Q: What is the target, and how does the starting design sit on it?

A: The target is a tetratricopeptide repeat protein from Gammaproteobacteria, possibly just one domain of it, and the binder is an antibody Fv. Every structure and binding outcome here comes from computation rather than experiment.

Target sequence: MSAPHLVVDKQAAEQGDSSAQNELGVRYADGEDVPQNDRIAAIWLRKAAEQGNPSAHLNLGGVYERGQGVPQDYKLAYVWYSIATANGTIFGKTSQDNVAKKLTPAELAAAQTLAAQYFEKYQPKQ

Starting design: VH: EVKLLESGGGLVKPGGSLKLSCTASGITISDNLMSWVRQIPEKRLEWVASIYDDGSTHYPDSVAGRFTISRDNVRNILYLQMSSLRSEDTALYYCARIEPLTYWGQGTLVTVSS VL: DIVMTQAAFSNPVTLGTSASISCRSTKSLSGFQEDRGLYWYLQKPGQSPQLLIYQGSKRASGVPNRFSSSGSGTDFTLRISRVEAEDVGVYYCAQGTLWPITFGGGTKLEIK

The two are predicted to dock like this:
């Protein structure tokens, strides 16, 4: 996308638009129209995810699964993928199941408990 | 090479039932998210059912409660059980795997007419 | 539901020139890399739909590089350079990001 789209996304994202926040996070993760930066990407994706954006839940799960801008954490990846799946993302379920295989039974049980708590907290606001 | 072949279409009266089948080769139905998509001739495509590898299912509101997607993992066959059929269900029904690479069958025609 | 919107007809094009087909979604389809759930299909007369573009911008096997997809967020464009007679048909966009899976209404490519 061109630089004008980046300017609009940054303005909307700073004003709290979760779709713009998710888009901006993806741009930083890919280096599209901005220098690639995983740390900045994770920050914007977390803001969108905390507002209940289902795509951001999926993307943030991917950030934790791969350790992009944050330490790799399969437990948190499972948590965010679980929320993404519960909120209607089509491919969150495959990702959730894949990371579950990398957890011990105790880690999985803890992740499932945390996922239930986060699901209640980070529902789509509008 | 992936091949999907639908069968079981035909003429049925409103309120009737029909079961569609899709035989697959080149993919394992139970390892994939499999779908049925319908098309009113020369008109819109509409997704009507999906089944995940773990057996969980999704339907749009337009068919929920009337259509059931299922499979036979031993024979590698995907099914669509349709009941309480209406004239608006008249369409060409495709078996598909949409993600990551889309494969479509040839379609089987269902005509619901009094 | 995410509504995918396309005009029913493209502007007619001369063989050998470029065509553009637009698609808009009511919600952003942004995903992390391969999770972008935008698809483009061509349905030639009398045939099943065939995949052209998947995961936003990837060409399916055997699709010539004169087909490309651009756009992000809610606005997407399929570009066809050097249009050939065999490109005639209806082009559909679709999203597979959120349930339910939804398709655009199709855009018929017309040759002058």
């Amino acid at each position: 996308m061109s630089a004008p789209h980046l300017v609009v996304d940054k303005q909307a994202a700073e004003q709290g638009d979760s779709s713009a926040q998710n888009e901006l996070g993806v741009r930083y993760a890919d280096g599209e129209d901005v220098p690639q930066n995983d740390r900045i990407a994770a920050i914007w994706l977390r803001k969108a995810a905390e507002q209940g954006n289902p795509s951001a839940h999926l993307n943030l799960g991917g950030v934790y699964e791969r350790g992009q801008g944050v330490p790799q954490d399969y437990k948190l990846a499972y948590v965010w993928y679980s929320i993404a799946t519960a909120n209607g993302t089509i491919f969150g379920k495959t990702s959730q199941d894949n990371v579950a295989k990398k957890l011990t039974p105790a880690e999985l049980a803890a992740a499932q408990t945390l996922a239930a708590q986060y699901f209640e907290k980070y529902q789509p606001k509008q | 090479e992936v091949k999907l072949l639908e069968s079981g279409g035909g003429l049925v009266k409103p309120g009737g039932s029909l079961k569609l089948s899709c035989t697959a080769s080149g993919i394992t139905i139970s390892d994939n998210l499999m779908s049925w998509v319908r098309q009113i001739p020369e008109k819109r495509l509409e997704w009507v059912a999906s089944i995940y590898d773990d057996g969980s299912t999704h339907y749009p509101d337009s068919v929920a409660g009337r259509f059931t997607i299922s499979r036979d993992n031993v024979r590698n066959i995907l099914y669509l059980q349709m009941s309480s059929l209406r004239s608006e269900d008249t369409a060409l029904y495709y078996c598909a795997r949409i993600e990551p690479l889309t494969y479509w069958g040839q379609g089987t025609l269902v005509t619901v007419s009094s | 539901d995410i509504v995918m919107t396309q005009a029913a007809f493209s502007n007619p094009v001369t063989l050998g020139t470029s065509a553009s087909i637009s698609c808009r979604s009511t919600k952003s389809l942004s995903g992390f890399q391969e999770d972008r759930g935008l698809y483009w299909y061509l349905q030639k007369p009398g045939q099943s739909p065939q995949l052209l573009i998947y995961q936003g911008s990837k060409r399916a096997s055997g699709v010539p590089n004169r087909f490309s997809s651009s756009g992000s967020g809610t606005d997407f464009t399929l570009r066809i350079s050097r249009v050939e007679a065999e490109d005639v048909g209806v082009y559909y966009c679709a999203q597979g990001t959120l349930w339910p899976i939804t398709f655009g209404g199709g855009t018929k490519l017309e040759i002058k």

Residues are numbered sequentially along each chain, not by an antibody scheme. Light-chain CDR-L1 lies against target helices bearing N22, E23, V26, N59 and R66, while CDR-L3 makes backbone hydrogen bonds to the target loop at G88 and I90. Heavy-chain CDR-H2 meets target I90 and K93, and CDR-H3 touches F91. Each step is compared with the parent, the best design so far.

Q: What do heavy-chain L33I in CDR-H1 and Y52I in CDR-H2 do?

A: The pair is predicted to bind worse. Heavy-chain I33 rests on target F91, where leucine only grazed I90. I52 keeps tyrosine's contact with target K93 but loses its hydrogen bond to the I90 backbone. The shorter reach may cost more than the new packing returns, even with light-chain R36 gaining salt bridges to target D30 and E32.

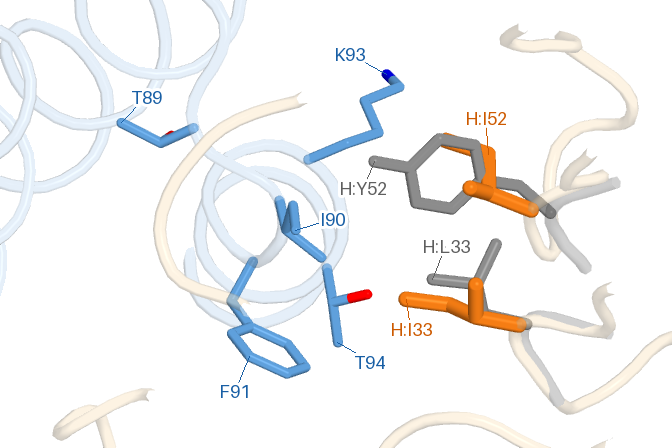
Heavy-chain L33I and Y52I near target I90, F91 and K93, with old side chains gray, new ones orange and target residues blue. Only one of the repeated predictions is pictured each time, with dashes for its possible hydrogen bonds; the text follows the consensus of the predictions, so the two can differ.

Q: What about heavy-chain E99D in CDR-H3 with light-chain G96A in CDR-L3?

A: Predicted affinity is about the same, so the parent stays. The shorter heavy-chain acid still lies against target F91, and the light-chain alanine adds a methyl against that ring. Elsewhere, light-chain F32 gains contact with target G62 while D35 leaves L58.

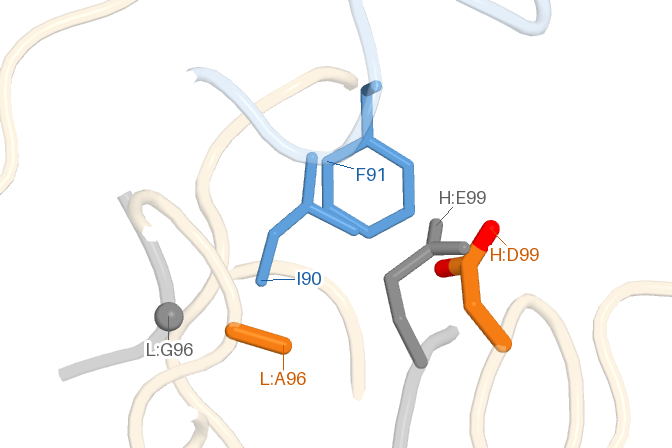
Heavy-chain E99D and light-chain G96A beside target I90 and F91.

Q: How do light-chain S28V and R36W, both in CDR-L1, fare?

A: They are disfavored by the calculation. Light-chain V28 meets target S19, where serine only brushed E23 and S55. Neither arginine nor tryptophan at 36 holds a steady contact, and heavy-chain D54 stops packing against target K93. The contacts offer no clear cause.

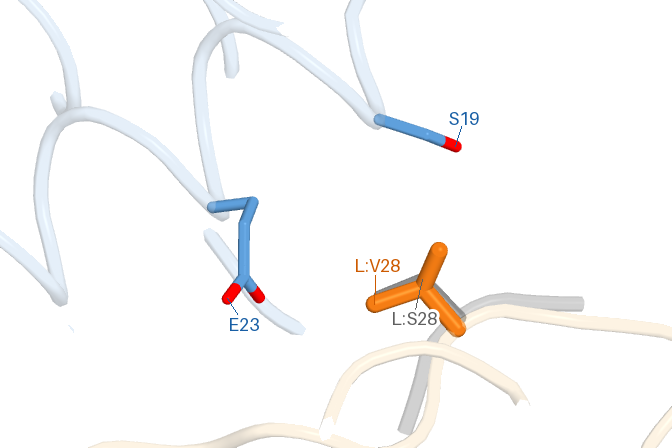
Light-chain S28V near target S19 and E23.

Q: And heavy-chain Y52F with S56N, both in CDR-H2?

A: This step is predicted to diminish binding. Heavy-chain F52 still lies along target K93, but without the hydroxyl it cannot hydrogen-bond to the I90 backbone. Position 56 hardly reaches K93 in either form, and heavy-chain L33 gains contact with target F91. The shortened side chain at 52 is the likelier cause, though it is not changed alone.

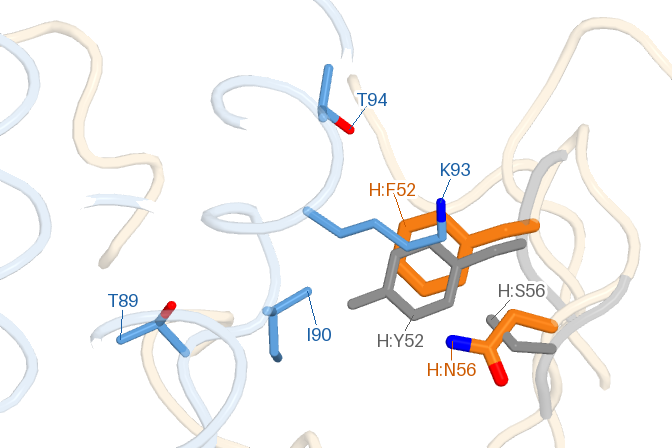
Heavy-chain Y52F and S56N near target I90 and K93.

Q: What happens with light-chain S30L and Y39N in CDR-L1?

A: Predicted binding is essentially unchanged. Light-chain L30 gives up serine's hydrogen bond to target E23 but keeps the backbone bond to N22 and the packing on E23 and V26. N39 loses tyrosine's faint touch on target F91, and light-chain R36 pairs with target E32. The serine hydroxyl appears dispensable.

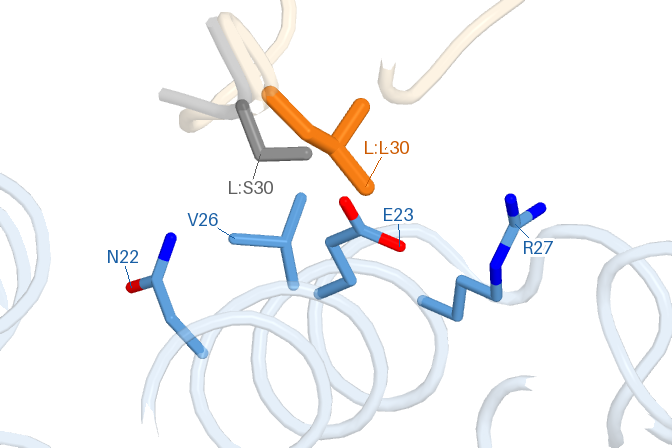
Light-chain S30L beside target N22, E23 and V26.

Q: What comes of light-chain L98G and I101Y in CDR-L3?

A: Predicted affinity decreases. Light-chain L98 packs against target T89, whereas glycine only skims that loop. Y101 contacts target I90 as isoleucine does. Removing the leucine plausibly costs nonpolar contact and loosens CDR-L3, but the bulkier tyrosine could contribute too.

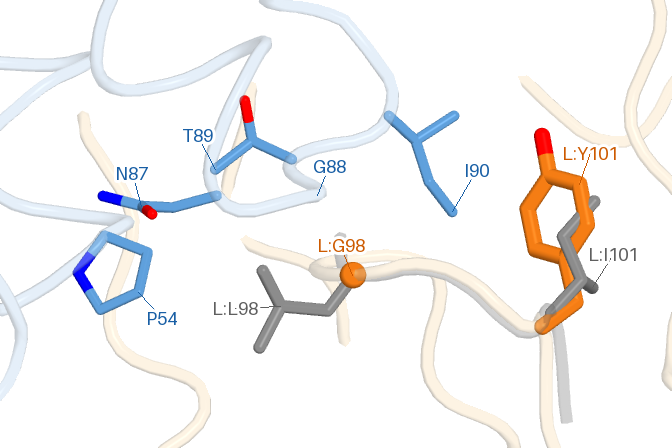
Light-chain L98G and I101Y along the target segment N87 to I90.

Q: How about heavy-chain E99T in CDR-H3 with light-chain I101L in CDR-L3?

A: The calculation shows no real preference. Heavy-chain T99 still touches target F91, light-chain L101 still touches I90, and light-chain R36 gains a salt bridge to target D30. An aromatic neighbor offers no charge to pair with, which may be why heavy-chain 99 can do without its acid.

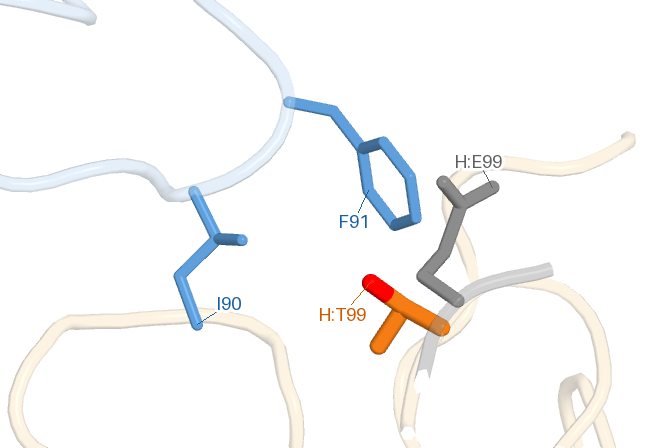
Heavy-chain E99T near target I90 and F91.

Q: What do heavy-chain Y52D in CDR-H2 and light-chain S30T in CDR-L1 give?

A: The design is predicted to bind far worse. No reliable bound arrangement emerges, so the new contacts cannot be read. Heavy-chain D52 replaces the ring that spans target I90 and K93 with a third consecutive acid, beside D53 and D54. That seems more disruptive than adding a methyl at light-chain 30, near target E23 and V26, but the effects are not separated.

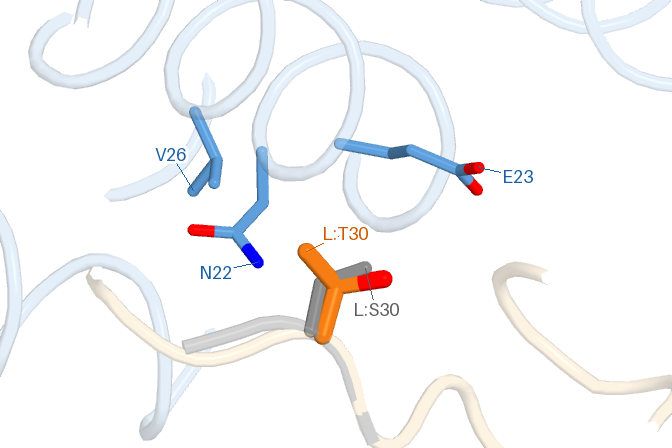
Light-chain S30T with target N22, E23 and V26.

Q: And light-chain S30A in CDR-L1 with T97L in CDR-L3?

A: This design is predicted to bind better and becomes the parent. Light-chain A30 stays against target E23 and V26, without serine's hydrogen bonds to N22 and E23. L97 keeps the backbone pairing with target I90, which needs no particular side chain. With no new contact at either position, the gain is unexplained.

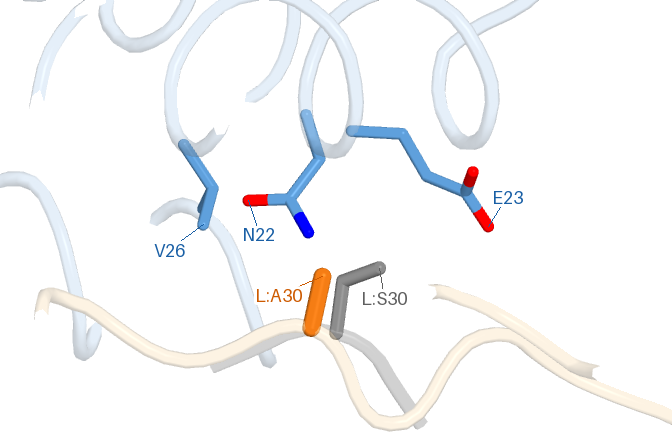
Light-chain S30A beside target N22, E23 and V26.

Q: What about light-chain S28Y in CDR-L1 and W99Y in CDR-L3?

A: Binding is predicted to be worse. In this parent, light-chain S28 hydrogen-bonds to target E23, while tyrosine merely leans on it. Y99 preserves tryptophan's backbone bond to target G88 and its packing on G88 and I90, and adds T89. Light-chain framework S72 gains a hydrogen bond to target E32. Losing the bond at 28 or the larger ring at 99 could be responsible.

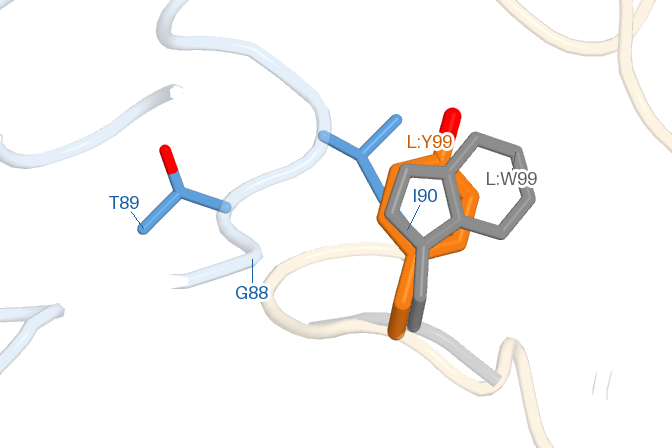
Light-chain W99Y against target G88, T89 and I90.

Q: How do light-chain A30D in CDR-L1 and L98N in CDR-L3 turn out?

A: Predicted affinity decreases sharply. Light-chain D30 puts a negative charge beside target E23, where alanine sat snugly, and polar N98 loses leucine's packing on T89. Light-chain F32 also leaves target R66 and Q68, although Q33 gains a hydrogen bond to R66. Charge repulsion and lost packing probably both count.

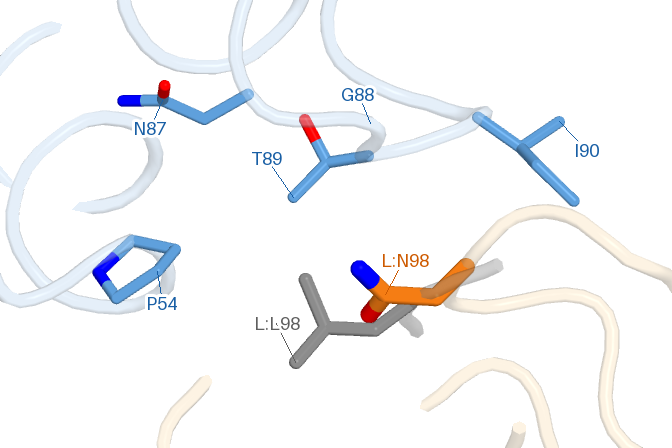
Light-chain L98N near target P54 and N87 to I90.

Q: What follows from heavy-chain L33Y in CDR-H1 and D54Y in CDR-H2?

A: The calculation strongly disfavors them. Heavy-chain Y33 touches target I90 as well as leucine's partner F91, but Y54 trades the salt bridge with K93 for simple packing. Heavy-chain Y52 loses contact with target K93, and light-chain F32 with R66. The added rings may crowd the site while leaving the lysine without its countercharge.

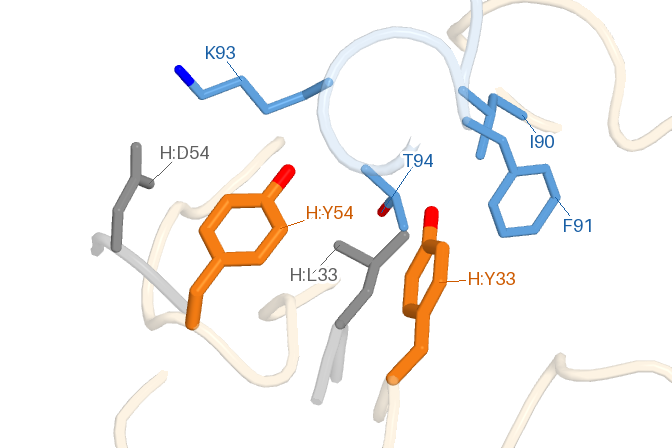
Heavy-chain L33Y and D54Y near target I90, F91 and K93.

Q: What do light-chain Q33P in CDR-L1 and G96L in CDR-L3 do?

A: They are predicted to boost binding, and both carry forward. Light-chain L96 packs against target F91, which glycine hardly reached. P33 loses glutamine's backbone hydrogen bond to target D30 and only grazes R66. Leucine may cover the aromatic ring more fully than the earlier alanine, and proline may stiffen CDR-L1, but neither can be credited alone.

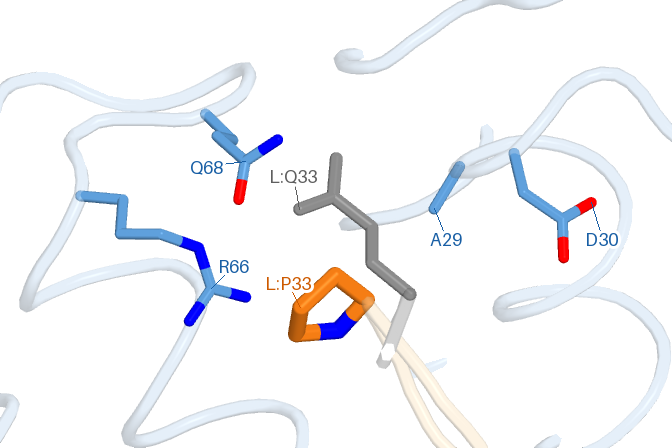
Light-chain Q33P near target D30 and R66.

Q: And light-chain F32G with R36S in CDR-L1?

A: This pair is predicted to bind worse. In the parent, light-chain F32 packs on target A29, D30, R66 and Q68, and its backbone hydrogen-bonds to N59 and R66. Glycine keeps only a faint touch on N59. S36 also loses arginine's current contact with target F91. The small replacements likely leave too much surface uncovered.

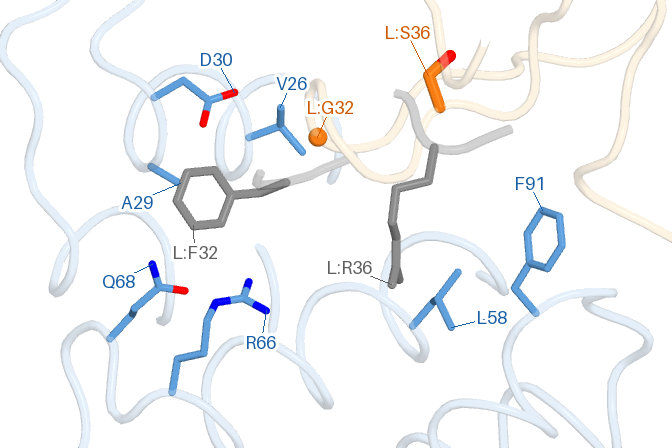
Light-chain F32G and R36S with target A29, D30, R66, Q68 and F91.

Q: What about light-chain F32L with D35F, also in CDR-L1?

A: Predicted affinity increases, making this the new parent. Light-chain L32 gives up phenylalanine's contacts with target A29, D30, R66 and Q68, but keeps the backbone bond to N59 and packs on N59 and G62. D35 has no steady partner in the previous parent, whereas F35 nestles against target L58, Y81 and F91.

Light-chain E34 and R36 also form salt bridges with target R66 and D30, respectively, although heavy-chain D54 now sits near the like charge of target D97. Filling a hydrophobic patch with an aromatic ring is an attractive explanation, but the mutations act together.

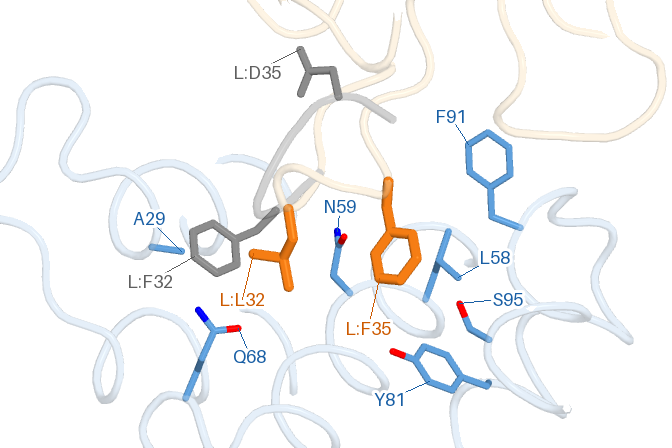
Light-chain F32L and D35F among target L58, N59, Y81 and F91.

Q: How do heavy-chain Y52W in CDR-H2 and light-chain L98M in CDR-L3 fare?

A: Predicted binding holds level, and the parent is kept. Heavy-chain W52 loses the hydrogen bond to target I90 but packs on F91 as well as K93. Light-chain M98 keeps target T89 and adds P54 and G88. Light-chain F35 also reaches target S95, and heavy-chain D54 is no longer close to D97. Broader packing may offset the missing bond.

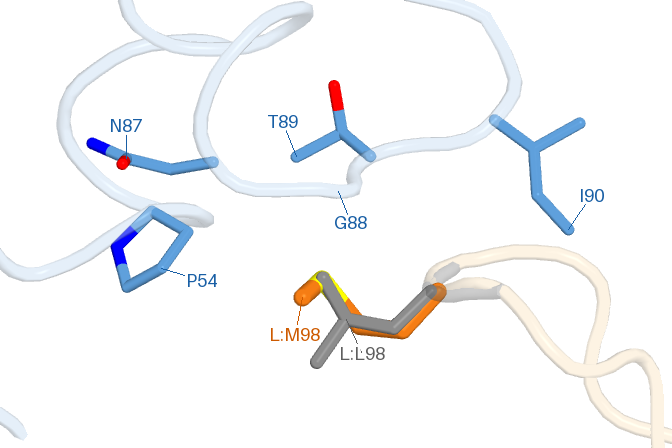
Light-chain L98M near target P54, G88 and T89.

Q: Which design is best overall?

A: The one carrying light-chain S30A, F32L, Q33P, D35F, G96L and T97L, with the heavy chain unchanged. It is predicted to bind far better than the start, and its modelled interface is confident.

Final design: VH: EVKLLESGGGLVKPGGSLKLSCTASGITISDNLMSWVRQIPEKRLEWVASIYDDGSTHYPDSVAGRFTISRDNVRNILYLQMSSLRSEDTALYYCARIEPLTYWGQGTLVTVSS VL: DIVMTQAAFSNPVTLGTSASISCRSTKSLAGLPEFRGLYWYLQKPGQSPQLLIYQGSKRASGVPNRFSSSGSGTDFTLRISRVEAEDVGVYYCAQLLLWPITFGGGTKLEIK

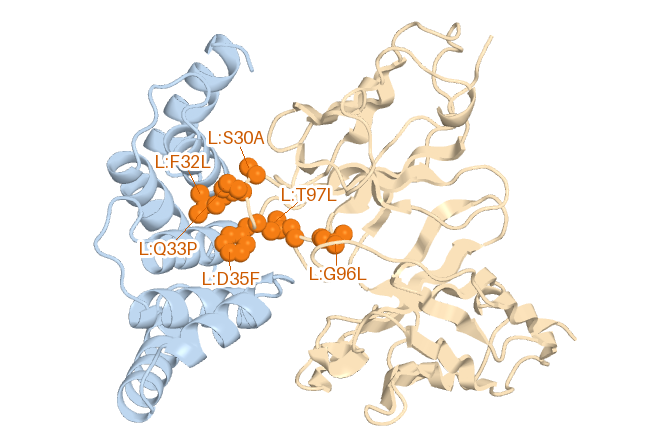
The final complex, with the target pale blue, the binder pale orange and side chains that differ from the start as orange spheres.

Q: What does this target want from a binder?

A: Since the mutations come in pairs, individual preferences are inferences. The predictions favor hydrophobic coverage around target F91, with phenylalanine at light-chain 35, also reaching L58 and Y81, and leucine at light-chain 96. Along target G88 to I90, they favor backbone pairing from light-chain L97 and W99, supported by leucine or methionine at 98 and isoleucine or leucine at 101.

Near target K93, they favor tyrosine or possibly tryptophan at heavy-chain 52 and an acid at 54, while heavy-chain 99 tolerates shorter side chains. In light-chain CDR-L1, the favored design has serine at 28 and alanine at 30 facing target E23, leucine at 32 against N59 and G62, and proline at 33. Light-chain E34 and R36 complement target R66 and D30.

The calculations suggest avoiding an acid at light-chain 30, glycine at light-chain 32, glycine or asparagine at light-chain 98, side chains smaller than tyrosine at heavy-chain 52, and paired tyrosines at heavy-chain 33 and 54.